# Reshaping a nanobody against an RRM domain-containing protein

The target was an RRM domain-containing protein from Protostomia.

Target sequence: MILFLLGQSLGYGFVNYVRQEDALKAVSTLNGLRLQNKTIKVSFARPSSESIKGANLYVSGLPKSMSQPELENLFRPYGQIITSRILSDNITG

Starting nanobody, numbered sequentially along the chain shown: EVQLAESGGGLVEPGGSLRLSCAASGRISSIYDVGWGRQAPGKQRELVATIMRDPSIFFVDSVKGRFTISRDNAKNTVYLQMNSLKPEDTAVYYCNAERQISRGVYRISWGQGTQVTVSS

Backbone model:
Amino acid sequence: MILFLLGQSLGYGFVNYVRQEDALKAVSTLNGLRLQNKTIKVSFARPSSESIKGANLYVSGLPKSMSQPELENLFRPYGQIITSRILSDNITG
Amino acid sequence: EVQLAESGGGLVEPGGSLRLSCAASGRISSIYDVGWGRQAPGKQRELVATIMRDPSIFFVDSVKGRFTISRDNAKNTVYLQMNSLKPEDTAVYYCNAERQISRGVYRISWGQGTQVTVSS
């Protein structure tokens, strides 16, 4: 299955940190960054209820050529990352 | 791999509402982040909304305040409530489910899509 599922990046990513304060540093530093001819946006995912304070970020405006390891490297300086991923389409659905 | 089936699309007037459903073939709670994308003819598929397993919720700016997303874990179903629809919301809407396979490696499944047309 691996060789059949060649997805293209949709220019969106998600990064979840261990600590909310690290996610805040990432947002304040990286939101609005120019990468190639694109301006990325970084913001917190909205909690599903008022009591949830997460460290999960969404990222948009990523160059379509950016890989998941490159996304993680971009966000790594701000804290310990639980997960990071790039949203891609899938040839099969 | 989980299989996804969308329903609830149709023709609606501007300002109207539709509720999309995405039925999964198996359990999606705690394992998958699930969401919706859309694709208009001749355009690239774009992200609309995601409800994560933690369960953070995300919307793209163009739908914030108009769309809501929820999941019913007992039914393995995700819903997208679309209100105040505009012609620019016209697209095929695709449900997705994404999980981690190994460190840094993710796999995403997309459904077959349901057509939403917003027109007078």

All structures and binding effects described here were predicted by computation, and none was measured.

## Step 1

Together, p.Ser56Tyr and p.Phe58Trp in CDR2 were predicted to diminish binding relative to the starting design, which remained the incumbent. The nanobody's Ser56 had only grazed target Ala45, Arg46 and Asn56, while its Phe58 rested against Tyr58 on a target strand. Two larger rings may have crowded this patch, but the variant had no reliable pose to confirm that.

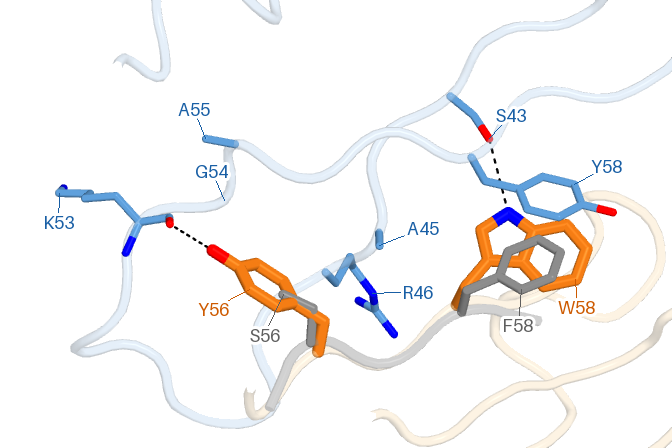
The replacements p.Ser56Tyr and p.Phe58Trp near target Ala45, Arg46 and Tyr58, with old side chains gray, new ones orange and target residues blue. In every panel, a dashed line is a polar contact in that particular model; a bond that most other predictions lack is treated as absent in the text.

## Step 2

The CDR2 pair p.Asp54Leu and p.Ser56Pro was expected to hurt badly and was dropped. Both original residues had made only glancing contact, each near target Asn56, which hardly explained so large an effect. The new complex could not be placed with confidence; proline's restricted backbone may have distorted the loop.

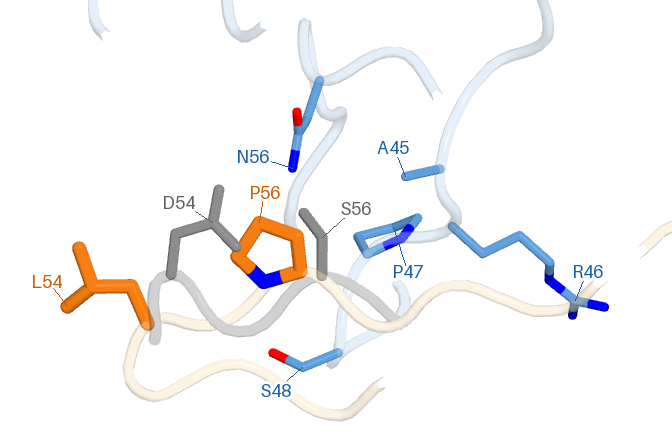
The replacements p.Asp54Leu and p.Ser56Pro beside target Ala45, Arg46 and Asn56.

## Step 3

Combining p.Pro55Gly in CDR2 with p.Glu98Ala and p.Arg107Leu in CDR3 was predicted to diminish binding, so the incumbent stayed. Pro55 had brushed target Ser48 and Ile52, and Arg107 had no stable partner. Glu98, however, had packed and formed a salt bridge with Arg85 on a target strand. Alanine could not supply that charge, a plausible cost, though the new pose was uncertain.

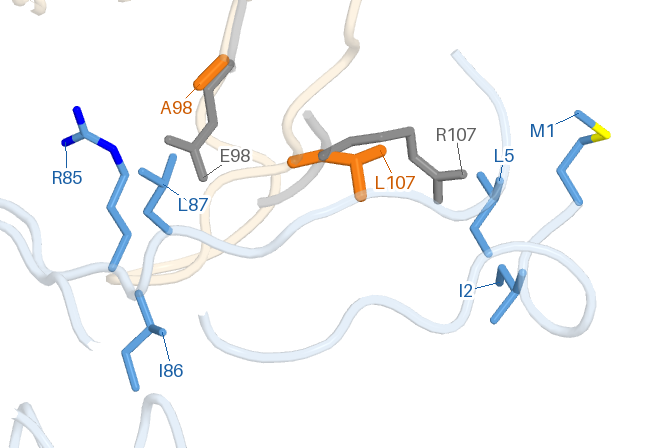
The replacements p.Glu98Ala and p.Arg107Leu, laid onto the incumbent's pose, with target Arg85, Ile86 and Leu87.

## Step 4

The set p.Pro55Gly, p.Ser56Asn and p.Ile108Thr was expected to hurt and was not kept. Gly55 made no lasting contact, and Asn56 merely skimmed the same target residues as serine had. In CDR3, Ile108 had lain against target Leu87 and hydrogen-bonded through its backbone to Asn90; threonine only grazed Ser88 and Asn90. Glu98 also stopped packing against target Arg85, suggesting a looser CDR3 in this combination.

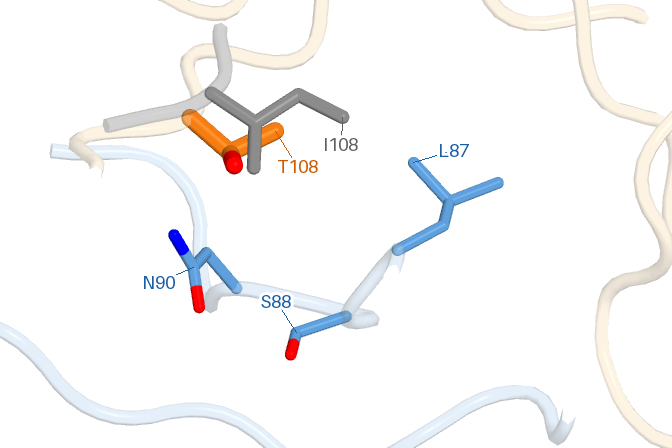
The replacement p.Ile108Thr beside target Leu87, Ser88 and Asn90.

## Step 5

With p.Thr50Ile, p.Met52Asp and p.Ile57Ser, all in CDR2, binding was predicted to diminish sharply, and the incumbent stood. Thr50 had lightly touched target Phe14, Met52 had packed against Phe14 and Asn56, and Ile57 had made a backbone-to-backbone hydrogen bond with Arg46. No trustworthy pose emerged, but a carboxylate was probably a poor substitute for methionine against an aromatic ring.

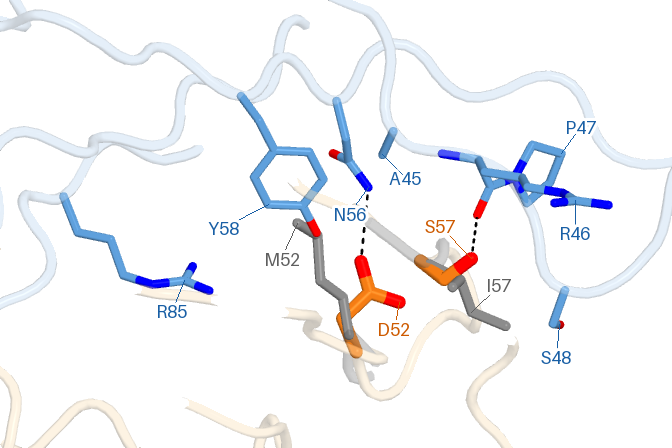
The replacements p.Met52Asp and p.Ile57Ser near target Arg46, Asn56 and Tyr58.

## Step 6

The replacements p.Pro55Val, p.Phe58Ser and p.Gln100Glu were expected to hurt severely and were discarded. Pro55 had been peripheral, as had CDR3's Gln100 near target Thr83. The likeliest cost was exchanging Phe58 for a small polar residue with little surface to offer target Tyr58, although the variant's placement was too doubtful to tell.

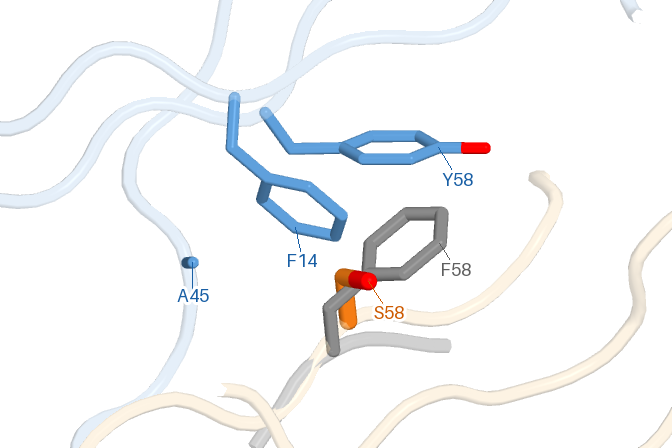
The replacement p.Phe58Ser with target Phe14, Ala45 and Tyr58.

## Step 7

For p.Asp33Leu, p.Ile57Asn and p.Phe59Tyr, the prediction was greatly diminished binding, leaving the incumbent in place. Asp33 in CDR1 had formed a salt bridge with target Arg85, for which leucine offered no polar partner. Ile57 had bonded through its backbone, and Phe59 had no consistent contact. Without a dependable pose, the lost polar pairing was only a candidate explanation.

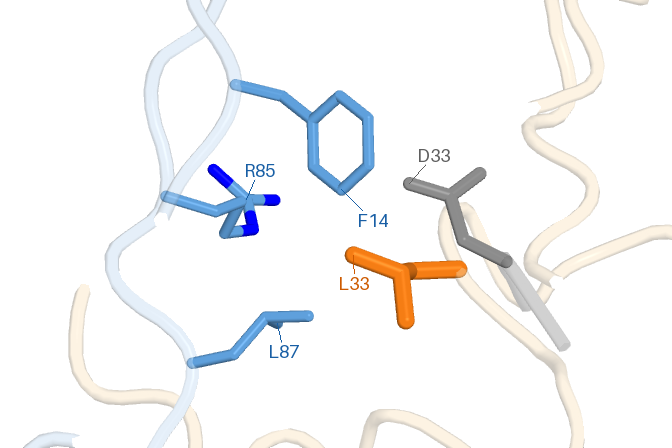
The replacement p.Asp33Leu near target Phe14, Arg85 and Leu87.

## Step 8

In CDR3, p.Glu98Gln with p.Tyr106Val was expected to hurt a great deal and was set aside. Glu98 had paired with target Arg85, while Tyr106 lay against Ser84 and Arg85. Removing both a charge and a broad ring may have left that arginine poorly supported; the new contacts could not be established.

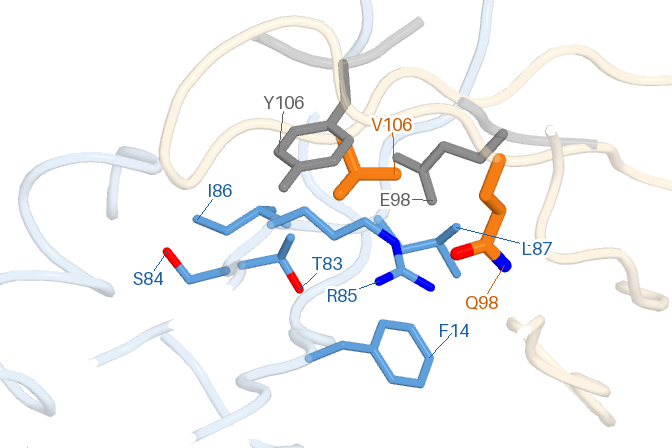
The replacements p.Glu98Gln and p.Tyr106Val, laid onto the incumbent's pose, near target Ser84 and Arg85.

## Step 9

Pairing p.Pro55Gly with p.Glu98Val was predicted to diminish binding, and neither was retained. Gly55 gained a backbone hydrogen bond to target Ser48, and Val98 traded the Arg85 salt bridge for packing against Leu87. Nanobody Thr50 and Met52 settled against target Phe14 and Ala45, respectively. However, Tyr106 left target Ser84, and framework Trp110 lost its hydrogen bond to the target's Ser88 backbone. The losses apparently outweighed the gains.

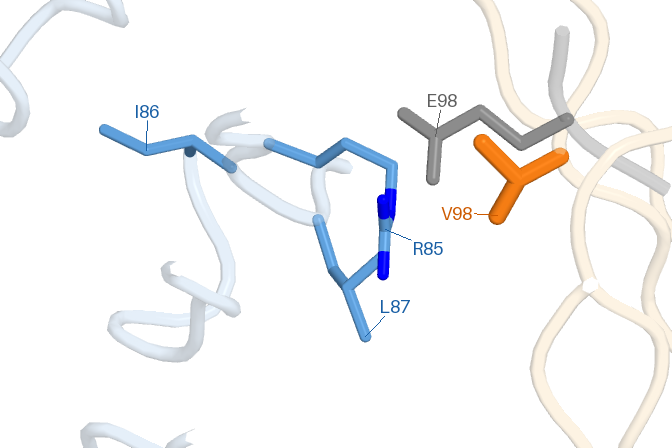
The replacement p.Glu98Val beside target Arg85, Ile86 and Leu87.

## Step 10

The combination of p.Phe58Trp and p.Arg107Leu was expected to hurt markedly, so the incumbent held. No convincing pose was found. Since Arg107 had no regular target contact, suspicion fell on the bulkier ring facing target Tyr58, as in step 1, though an effect on CDR3's shape remained possible.

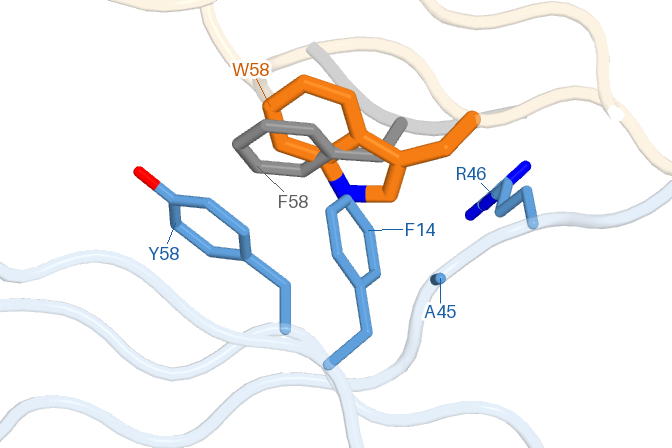
The replacement p.Phe58Trp with target Phe14, Ala45, Arg46 and Tyr58.

## Step 11

Introducing p.Asp33Glu, p.Phe58Leu and p.Tyr106Pro was predicted to diminish binding steeply, and the set was rejected. Glutamate kept the charge that had paired with target Arg85, and leucine kept a nonpolar group for Tyr58. Proline was the most drastic change, removing the ring from target Ser84 and Arg85 and constraining CDR3. The unresolved pose left their shares unknown.

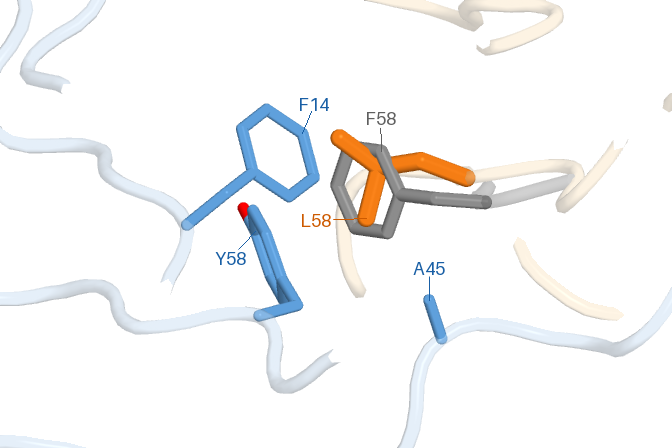
The replacement p.Phe58Leu near target Phe14, Ala45 and Tyr58.

## Step 12

Together, p.Asp54Asn, p.Phe58Tyr and p.Tyr106Leu were expected to hurt considerably and went no further. Asp54 had scarcely met target Asn56, and tyrosine added only a hydroxyl to the ring facing target Tyr58. As in steps 8 and 11, losing Tyr106 coincided with an uncertain pose, suggesting that its ring mattered beside target Arg85.

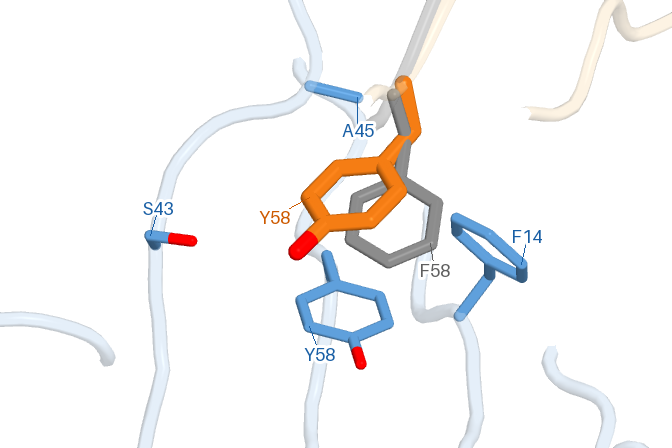
The replacement p.Phe58Tyr among target Phe14, Ser43, Ala45 and Tyr58.

## Step 13

The set p.Asp33Gln, p.Ile57Phe and p.Phe58Val was predicted to boost binding and became the incumbent. Gln33 exchanged the salt bridge with target Arg85 for a hydrogen bond. Phe57 kept the backbone bond to target Arg46 and added packing against Ser48 in the same loop, while Val58 reached both Ala45 and Tyr58.

Elsewhere, nanobody Tyr32 packed against target Arg85, Met52 reached Ala45, and framework Leu47 gained a backbone hydrogen bond to Tyr12, though Tyr106 left Ser84. Compact, nonpolar valine may have allowed closer seating, but no replacement could be credited alone.

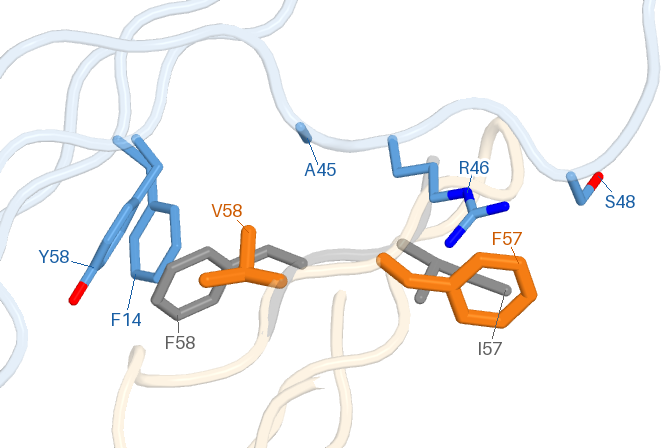
The replacements p.Ile57Phe and p.Phe58Val with target Ala45, Arg46, Ser48 and Tyr58.

## Step 14

Against the new incumbent, p.Tyr32Glu with p.Glu98Tyr was expected to hurt heavily and was dropped. Tyr32 in CDR1 had hydrogen-bonded to target Thr83 and packed against Arg85; glutamate only brushed Arg85. Tyr98 still packed there but could form no salt bridge, and Tyr106 lost its hold on that arginine. Swapping ring and acid evidently failed to reproduce their original arrangement.

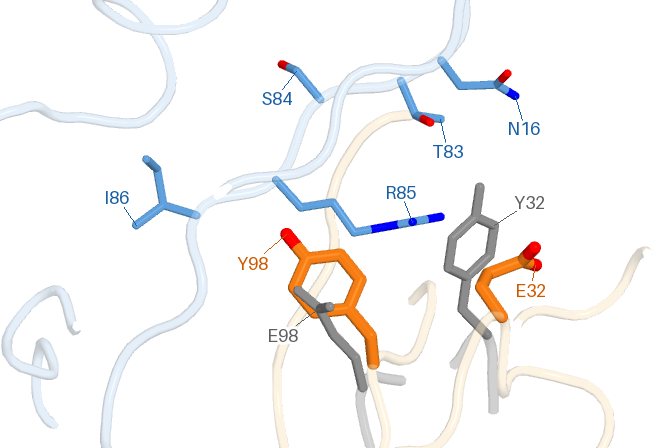
The replacements p.Tyr32Glu and p.Glu98Tyr around target Thr83 and Arg85.

## Step 15

Binding was predicted to diminish strongly with p.Gln33Trp and p.Met52His, so neither was kept. Gln33 had hydrogen-bonded to target Arg85, and Met52 had fitted against Phe14, Ala45 and Asn56. Rigid rings may have suited these spaces less well than flexible chains, although no credible pose was available to check.

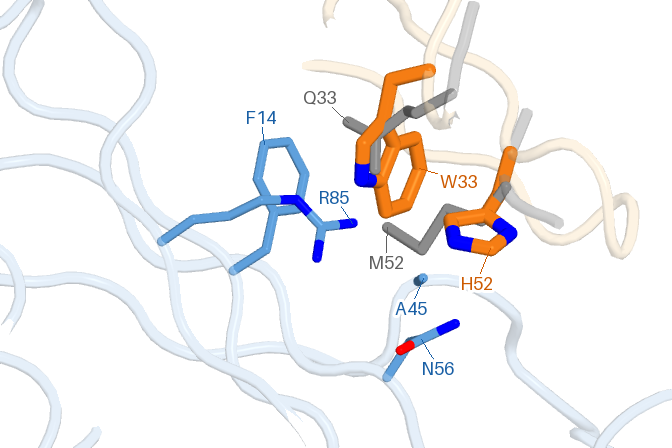
The replacements p.Gln33Trp and p.Met52His near target Phe14, Ala45, Asn56 and Arg85.

## Step 16

The pair p.Pro55Thr and p.Ile108Thr was expected to help, and both were carried forward. In the incumbent, Pro55 had packed against target Ser48 and bonded to it through the backbone; Thr55 instead made a side-chain hydrogen bond. Thr108 gave up packing against target Leu87 for hydrogen bonds to the backbone of Ile86 and Ser88.

Nanobody Tyr32 gained a hydrogen bond to target Asn16, Gln33 packed against Phe14, and Glu98 met Leu87 while losing its Arg85 salt bridge. Thr108 had made no such bonds in step 4, so its value probably depended on the accompanying residues.

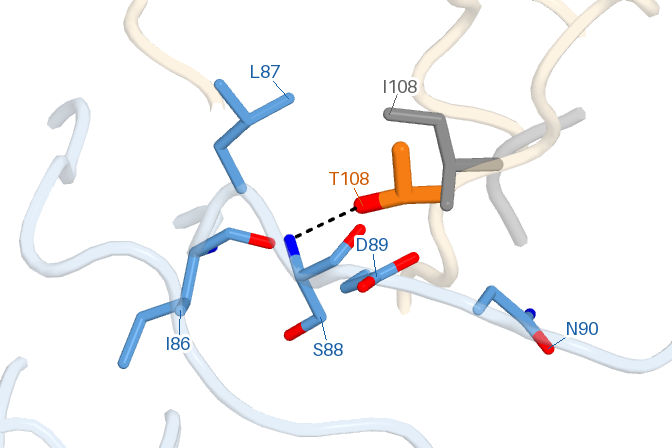
The replacement p.Ile108Thr alongside target Ile86, Leu87 and Ser88.

## Step 17

Together, p.Met52Leu and p.Ser56Gln were predicted to diminish binding substantially, and the incumbent stayed. Leu52 retained target Phe14 and Asn56 but lost Ala45, against which the previously peripheral position 56 now packed. Thr55 gained backbone bonds to target Ser48 and packing against Ile52. However, Gln33 and Thr50 both left target Phe14, and Tyr32 lost its bond to Asn16. The nanobody seemed to have gained loop contacts at the expense of the strands.

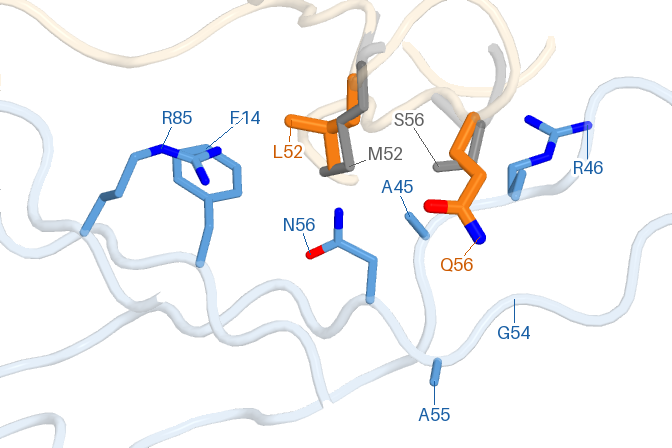
The replacements p.Met52Leu and p.Ser56Gln near target Phe14, Ala45 and Asn56.

## What the predictions favored

The best design came from step 16 and carried p.Asp33Gln, p.Pro55Thr, p.Ile57Phe, p.Phe58Val and p.Ile108Thr. It was predicted to bind far better than the start, with a moderately confident interface.

Final sequence: EVQLAESGGGLVEPGGSLRLSCAASGRISSIYQVGWGRQAPGKQRELVATIMRDTSFVFVDSVKGRFTISRDNAKNTVYLQMNSLKPEDTAVYYCNAERQISRGVYRTSWGQGTQVTVSS

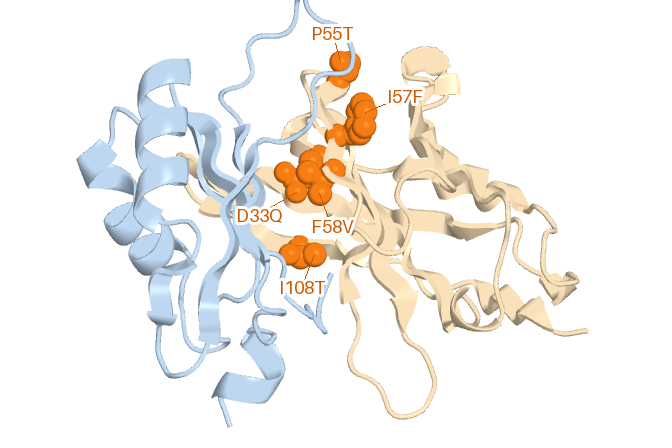
The final complex, with the target pale blue, the nanobody pale orange and side chains differing from the start as orange spheres.

Because replacements always came in groups, preferences at individual positions remained inferences. The predictions favored nonpolar cover for the target's aromatic strand residues: nanobody Leu47 against Tyr12 and Tyr58, flexible Met52 against Phe14, and compact Val58 against Tyr58 and neighboring Ala45. Around target Arg85, they favored aromatic rings at nanobody positions 32 and 106 and a hydrogen-bonding glutamine at 33. Glu98 appeared worth keeping, although the best design had no salt bridge to that arginine.

Along the target's loops, the favored partners were threonine at 55 for Ser48, phenylalanine at 57 for Arg46, and threonine at 108 for the backbone around Leu87, with framework Trp110 packed against Leu10, Leu87 and Asn90. The predictions argued against replacing the nanobody's small Ser56, putting glycine at 55 or tryptophan at 58, and giving up Met52 or Tyr106.